The target's only tyrosine sat in a helix, next to a phenylalanine, at a site otherwise built from strands and loops. The target was an archaeal DUF424 domain-containing protein, and the design was an 87-residue minibinder.

Target sequence: MIAVRIHAGKEDMLLAACDEDLVGKEFREGRMRLKVSREFYMGELVSEETLVERLKSVSVINLVGERAVAVAVEQGLVDPECVLIIDGIKHAQAVKL

Starting binder: MKKKKKVKKTSTLDIKLKKGIVQIKPLDGPNLSRINAIAKDGKLVFYVFNEEKGKPEKKIDDGEIDLKDIKEGKIKKVKITYEIEEN

Structure prediction before any mutation:
């Protein structure tokens, strides 16, 4: 399952998603820190197929983990060359124009 | 009086535009997942998400970049300065 939370603004919708097992964890590498806070990433647990549908309706994406990032790469939303790896954990951000 | 104080931080980010999508790769910073951007009024605008309030806070002094400059390849890397609360 994938943890998903949509943050709706006035002019944008941000989808935050991460692999379920990463919720609440923190990853560190040198001066980089990546905190996978429940408040930002966890609204509901969905299948990867449902994540594909959620990705269609948002303008900004913020993803952590192998499974969540892979869905977005397959959908053409994330360039695999632009994926950050910190402590073995993938992180990607993209903005649809 | 609770002792959260504001601390100034910087982050460097790589930026790439391809097929109408801006890829943003934070390269350093105290919480990479909290630095986000939106496209607004022809600009890419950076902000820091407030975990306690569940909403965006814009605390970045020069966190706006003209999308034209990204599209033309004039800007590929940015350094942003922002404030966060720390104990």
């Amino acid at each position: 399952m994938i943890a998903v939370r949509i943050h709706a603004g006035k002019e944008d919708m941000l989808l935050a998603a991460c692999d379920e097992d990463l919720v609440g964890k923190e990853f560190r590498e040198g001066r980089m820190r990546l905190k996978v806070s429940r408040e930002f990433y966890m609204g509901e647990l969905v299948s990867e197929e449902t994540l594909v549908e959620r990705l269609k309706s948002v303008s900004v994406i913020n993803l952590v983990g192998e499974r969540a990032v892979a869905v977005a790469v397959e959908q053409g939303l994330v360039d695999p060359e632009c994926v950050l790896i910190i402590d073995g954990i993938k992180h990607a951000q993209a903005v649809k124009l | 009086m609770k002792k959260k104080k504001k601390v100034k931080k910087t982050s460097t980010l790589d930026i790439k535009l391809k097929k109408g999508i801006v890829q943003i790769k934070p390269l350093d910073g105290p919480n990479l997942s909290r630095i986000n951007a939106i496209a607004k009024d022809g600009k890419l605008v950076f902000y820091v998400f407030n975990e306690e309030k569940g909403k965006p806070e814009k605390k970045i002094d020069d966190g706006e970049i003209d999308l034209k400059d990204i599209k033309e390849g004039k800007i590929k890397k940015v350094k942003i300065t922002y404030e966060i609360e720390e104990n």

The structures were all predicted, and each mutation's effect was inferred from those models rather than measured.

At the start, the binder's second strand paired with the target's backbone, Val22 with target Val95 and Ile24 with target Gln93. The loop that followed ran along target Met32 to Lys35 and placed binder Ser33 against the tyrosine, Tyr41. Each candidate mutated the best binder so far, called the parent sequence, and was compared with it.

The first candidate combined L27I and S33W, and the modelled interaction got stronger. Binder Ser33 had touched target Tyr41 and hydrogen-bonded to the backbone of Lys35. Tryptophan gave up that bond but spread across target Arg33, Leu34, Lys35, Phe40 and Tyr41, a plausible fit for a broad ring. Strand position 27 only grazed target Met32 with either side chain. Binder Thr10 also gained a backbone hydrogen bond with target Arg31. Both mutations were carried forward, their shares unresolved.

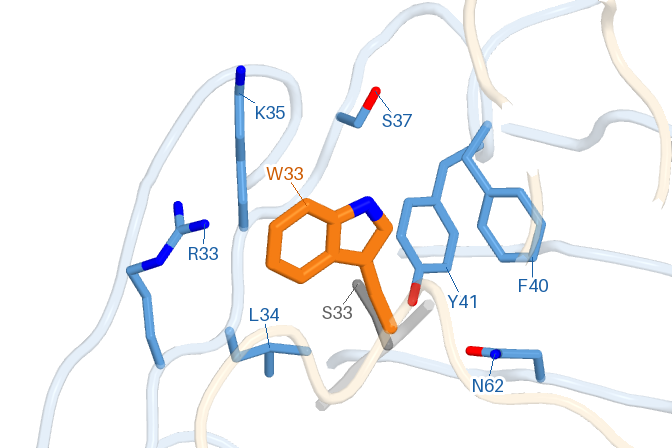
S33W near target Lys35, Phe40 and Tyr41, with the old side chain gray, the new one orange and the target's residues blue. In every panel, a dashed line is a polar contact in that particular model; only those that persist from model to model count as bonds in the text.

With N31Q and A37T, predicted binding was weaker. In the binder's loop, Asn31 had hydrogen-bonded to target Arg33, including backbone to backbone, whereas the longer glutamine hardly reached it. Threonine in the third strand lost alanine's faint contact with target Val60 and Val95. Either loss could have mattered.

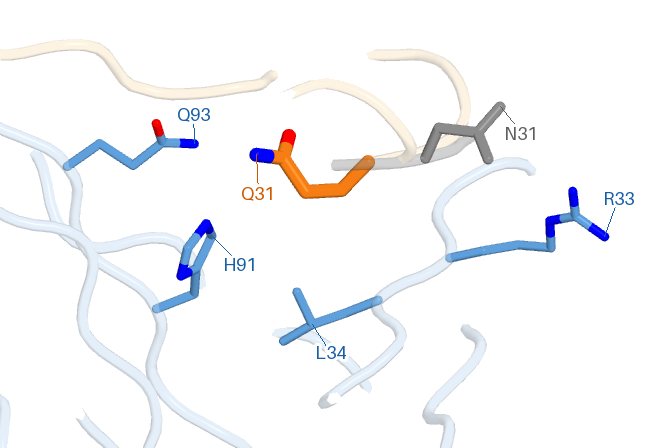
N31Q beside target Arg33 and Leu34.

Q23I with L32N also underperformed in silico. Isoleucine still lay against target Val78, Asp79 and Cys82, but had no amide to replace binder Gln23's hydrogen bonds to the backbone of Leu77 and Asp79. In the loop, asparagine lost Leu32's packing against target Met32 and Arg33, and the Thr10 bond went too. The swaps probably put the wrong polarity in each place.

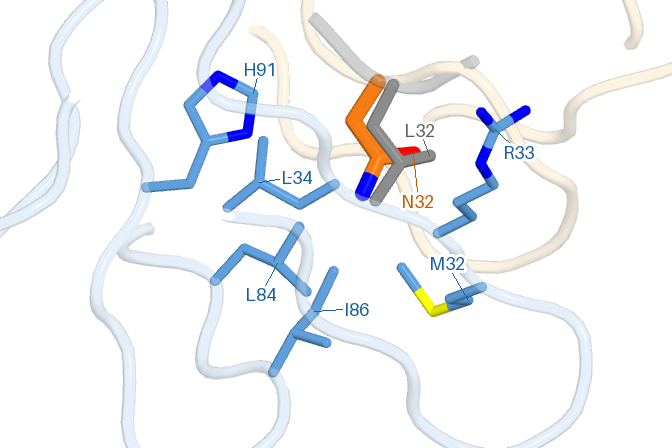
L32N among target Met32, Arg33 and Leu34.

A39E and E51D left the modelled interface about as good as before. Glutamate in the binder's third strand settled against target Leu97. The shorter Asp51, in a loop, kept a hydrogen bond to target Ser37, formed a salt bridge with Lys35 and no longer sat close to the like-charged Glu39. These apparent gains brought no net benefit, so the parent sequence stayed.

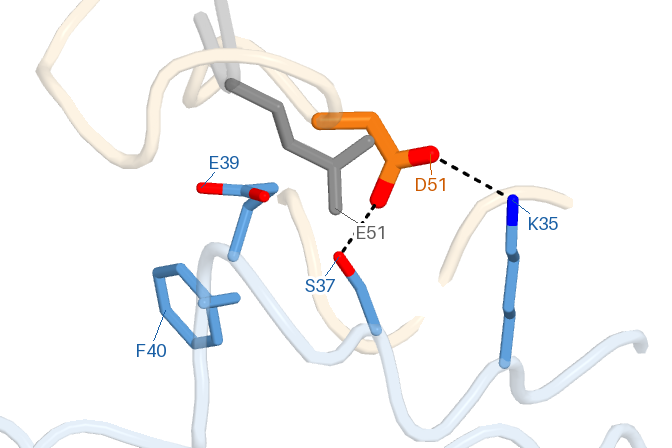
E51D with target Lys35, Ser37 and Glu39.

Under V22T and D28S, the modelled interface deteriorated sharply. Threonine preserved the strand pairing with target Val95 but lost valine's hydrophobic contact with Leu97. At the strand's far end, serine could not replace binder Asp28's salt bridge with target Arg31, and Thr10 lost its bond to the same arginine. Both ends of the strand seemed to have loosened.

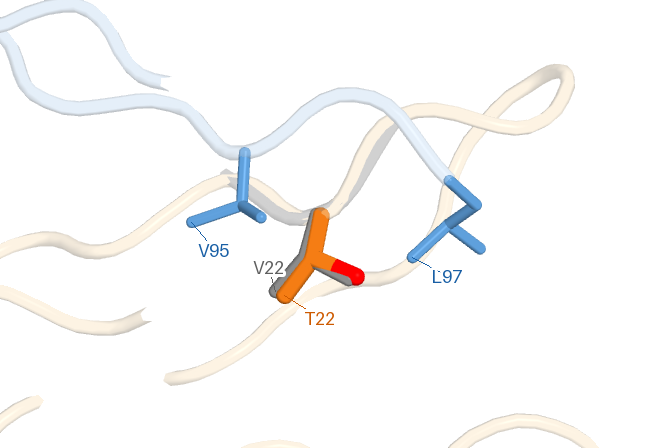
V22T next to target Val95 and Leu97.

The next candidate carried V22L, G29S, L32P and P56L, and it outperformed the parent sequence in silico. Binder Leu22 kept valine's contacts with target Val95 and Leu97. Proline at 32 traded target Met32 and Arg33 for Leu84, while binder Pro30 took up backbone pairing with Arg33. Ser29 and Leu56 made only glancing contacts. Replacing a glycine and adding a proline may have stiffened the loop, but no mutation was isolated, and all four were kept.

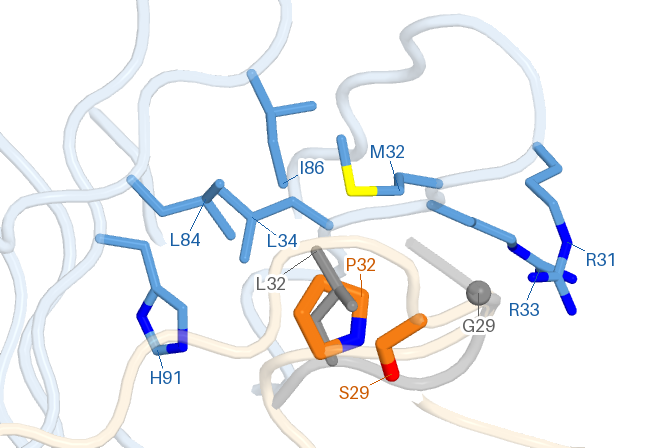
L32P and G29S near target Arg31, Met32, Arg33 and Leu84.

L17K, A37V, E51A and L67F together were expected to hurt. The clearest loss was at binder position 51, where alanine removed a salt bridge with target Lys35 and a hydrogen bond to Ser37, though it also ended the proximity of like charges at Glu39. Lys17 in the first strand and Phe67 in the helix both rested on target Leu97, while Val37 remained marginal.

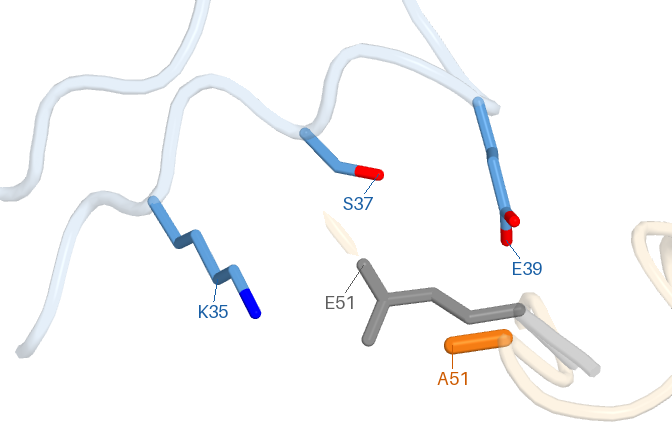
E51A facing target Lys35, Ser37 and Glu39.

Predicted binding also weakened with K40R and F49L. Arginine in the binder's third strand gained salt bridges with target Glu11 and Asp12. In the fourth strand, however, Phe49 had covered target His7, Glu39 and Phe40, and leucine reached only Phe40, which binder Trp33 now left. The lost aromatic packing may have outweighed the new charge pairs.

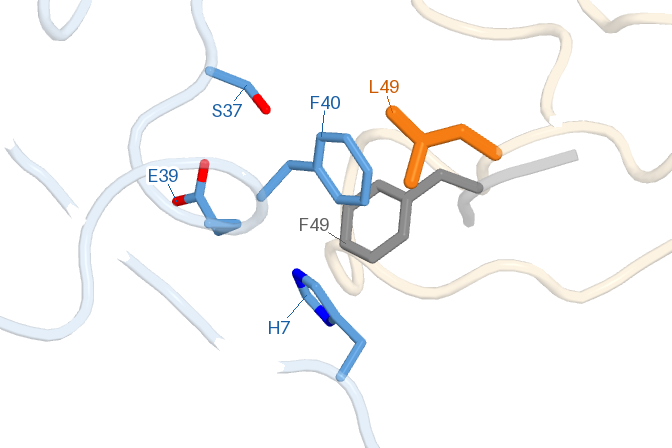
F49L beside target His7, Glu39 and Phe40.

I21Y, L22A, Q23N and P26V, all in the binder's second strand, made the modelled interaction much weaker. Tyrosine added contacts with target Val95 and Lys96, alanine still touched Leu97, and asparagine retained glutamine's hydrogen bonds. Valine lost proline's packing against target Leu84. Further off, target Arg31 lost both binder Thr10 and Asp28, suggesting a subtle shift of the strand.

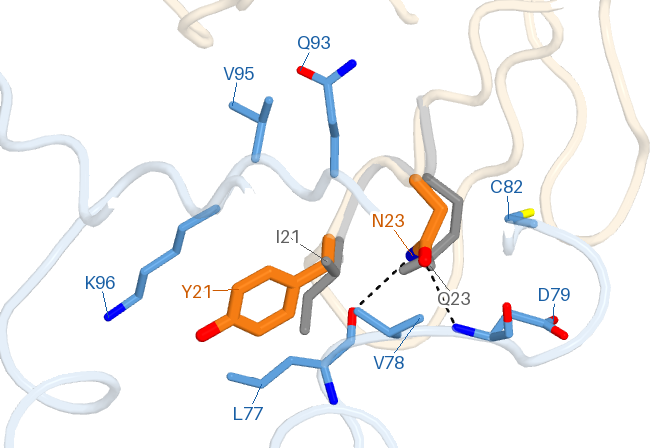
Q23N and I21Y near target Leu77, Asp79, Val95 and Lys96.

With K25I and I80L, the modelled interface improved. Ile25, in the second strand, kept lysine's contact with target Cys82 but not with Leu84, and binder position 80 had no steady contact either way. Binder Leu44 gained target Val95, while Lys16 lost its salt bridges with target Asp79 and Glu81. The contacts did not explain the gain, although isoleucine's preference for strands may have helped. This became the parent sequence.

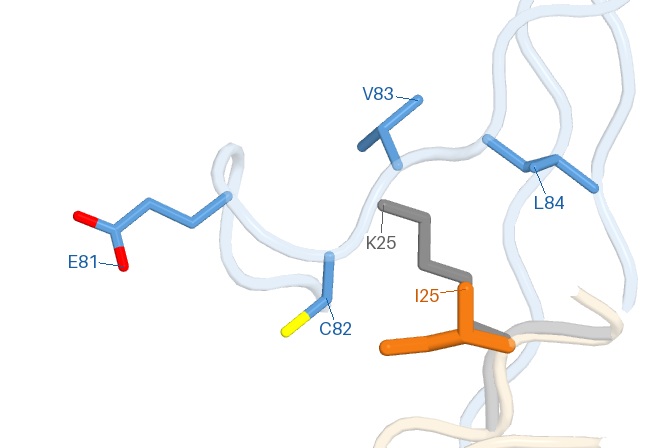
K25I alongside target Cys82 and Leu84.

K18F and P32L made little difference to predicted binding. Phenylalanine in the binder's first strand exchanged a salt bridge with target Asp79 for packing against Val78 and Asp79. Leu32 reached target Met32, Arg33, Leu34, Ile86 and His91, where proline had leaned only on Ile86. The wider contact gave no net advantage, and neither mutation was kept.

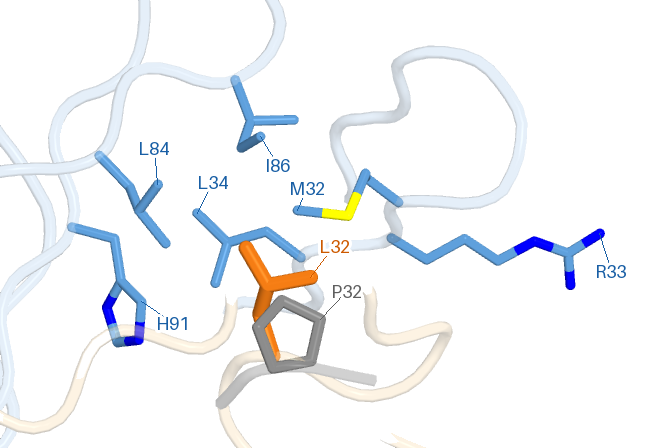
P32L among target Met32, Leu34, Ile86 and His91.

The candidate with S29P and L67F underperformed badly in silico. Proline in the binder's loop gained contact with target Met32, but binder Thr10 and Asp28 both lost backbone hydrogen bonds with target Arg31. Its constrained backbone may have distorted the turn. Phe67 touched target Leu97 just as leucine had, but it had appeared in an earlier setback and could not be cleared.

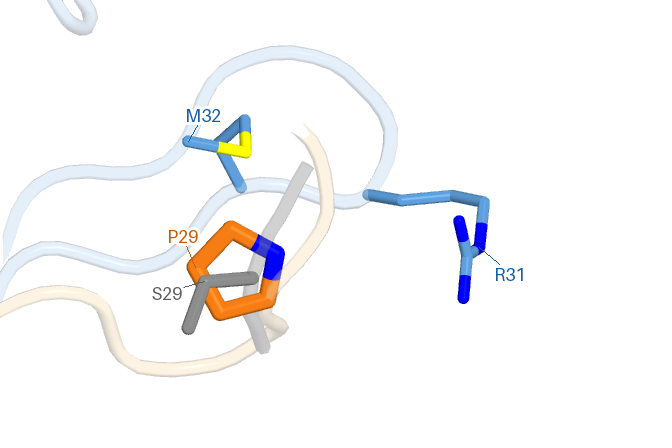
S29P beside target Arg31 and Met32.

L22V, I27L, S29G and W33S restored four starting residues, and predicted binding became much weaker. Binder Ser33 regained its bond to the backbone of target Lys35 and still touched Tyr41, but gave up tryptophan's wider coverage. The other three positions changed their contacts little. Once again target Arg31 lost its bonds to binder Thr10 and Asp28, including the salt bridge.

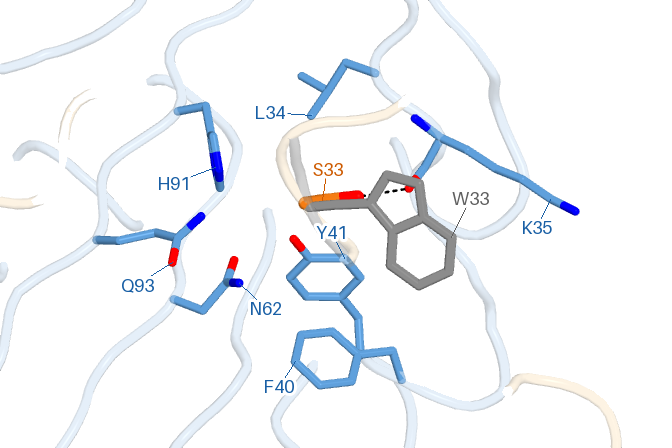
W33S near target Leu34, Lys35, Phe40 and Tyr41.

For I24L and N31D, the modelled interaction held steady. Binder Leu24 maintained backbone pairing with target Gln93 and contact with Val95, though it no longer packed against Gln93. Position 31 by now only brushed target Arg33, and aspartate formed no salt bridge there. The parent sequence was retained.

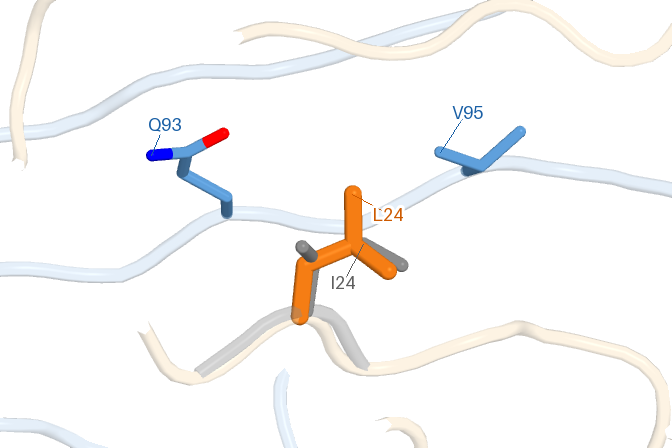
I24L with target Gln93 and Val95.

Q23V, W33E, I35Q and F49T were expected to hurt severely. The binder could not be placed with confidence, so no new contacts could be read. The mutations removed Gln23's hydrogen-bonding amide, replaced both aromatic rings near target Phe40 with polar groups, and made third-strand position 35 polar. Several supports had probably failed at once.

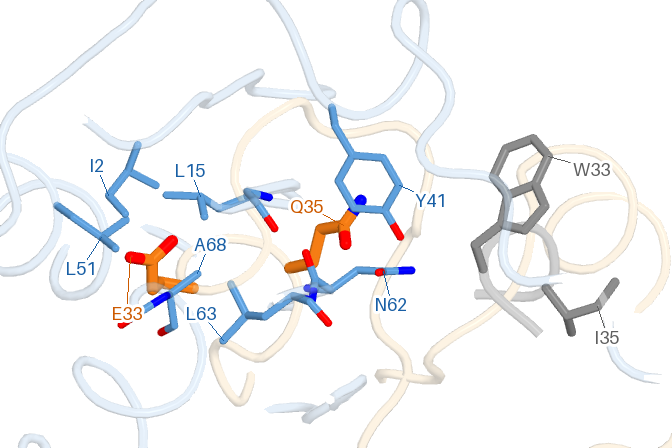
W33E and I35Q laid onto the parent sequence's pose, with target Tyr41, Asn62 and Leu63.

W33S paired with I84V performed about as well as the parent sequence in silico and was not adopted. Serine again gave up broad packing, but it and binder Asn31 both hydrogen-bonded to the backbone of target Lys35. Binder position 84 had no steady target contact. Here the bonds to target Arg31 survived. Tryptophan therefore looked dispensable, and its removal alone was unlikely to explain the large drop when four residues were reverted.

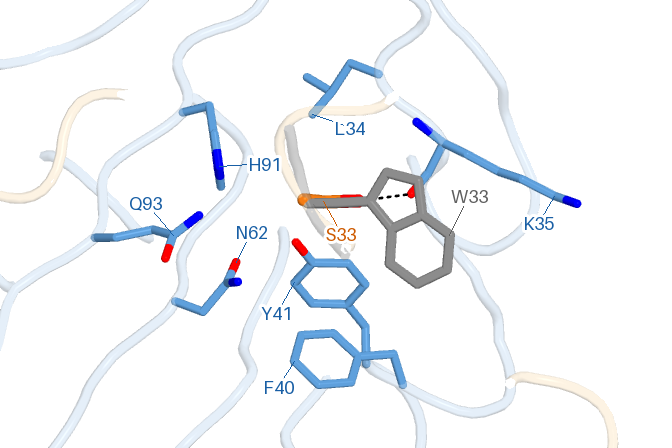
W33S with target Lys35, Tyr41 and Asn62.

The modelled interface deteriorated with I21M and P30W. Methionine in the binder's second strand extended beyond target Leu77 to Ala94, Val95 and Lys96. Tryptophan lost Pro30's backbone pairing with target Arg33 and made little contact in return. Losing the loop proline was a plausible cause, although a cost from the longer side chain at 21 remained possible.

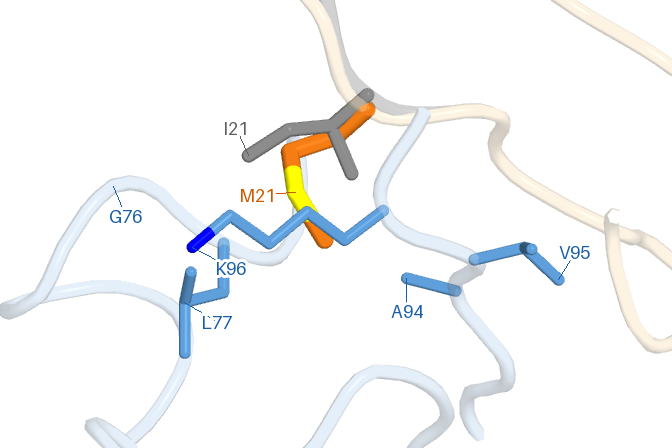
I21M near target Leu77, Ala94, Val95 and Lys96.

K16R and N31S were expected neither to help nor to hurt. Arginine in the binder's first strand lay against target Cys82 as lysine had, and Ser31 skimmed target Arg33 as asparagine had. With the contacts nearly unchanged, the parent sequence stood.

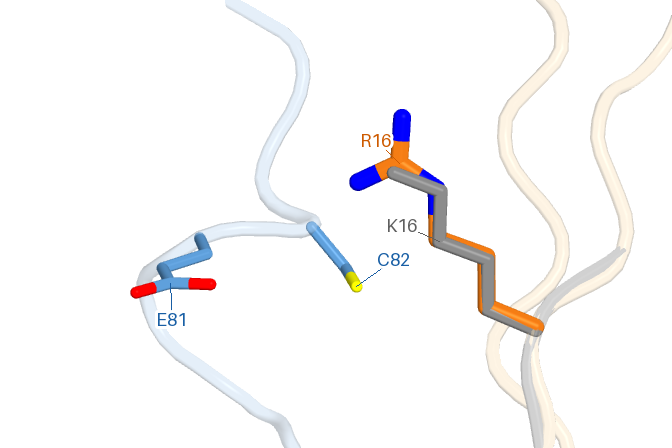
K16R beside target Glu81 and Cys82.

The best design overall was the one completed by K25I and I80L, which also carried V22L, L27I, G29S, L32P, S33W and P56L. Its interface was modelled confidently, and its predicted binding was much stronger than at the start.

Final binder: MKKKKKVKKTSTLDIKLKKGILQIIPIDSPNPWRINAIAKDGKLVFYVFNEEKGKLEKKIDDGEIDLKDIKEGKIKKVKLTYEIEEN

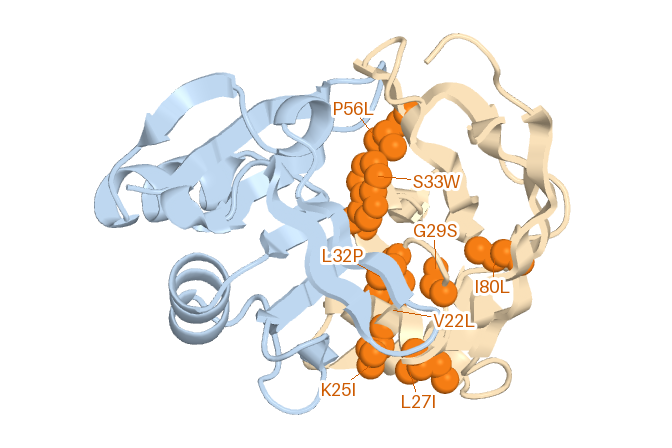
The whole final complex, with the target pale blue, the binder pale orange and the side chains that differ from the start as orange spheres.

The predictions favored a binder strand paired with target Gln93, Val95 and Leu97, carrying aliphatic side chains at binder positions 21, 22, 24 and 25, and glutamine at 23 to reach the backbone of target Leu77 and Asp79. They also favored holding target Arg31 with binder Asp28 and the backbone of Thr10. The Thr10 bond was missing in every large setback that still gave a confident pose.

In the binder's loop, the models preferred proline at 30 and accepted proline or leucine at 32, and tryptophan or serine at 33 against target Tyr41. Beyond it, they favored phenylalanine at 49 over target His7 and Phe40, and an acid at 51 near target Lys35 and Ser37.

The changes to avoid, by these predictions, were polar residues at binder positions 22 and 32, proline at 29, longer side chains at 21, and loss of Gln23, Asp28 or Phe49. Every candidate carried several mutations, so these preferences remained inferences, and extra contacts alone did not reliably strengthen predicted binding.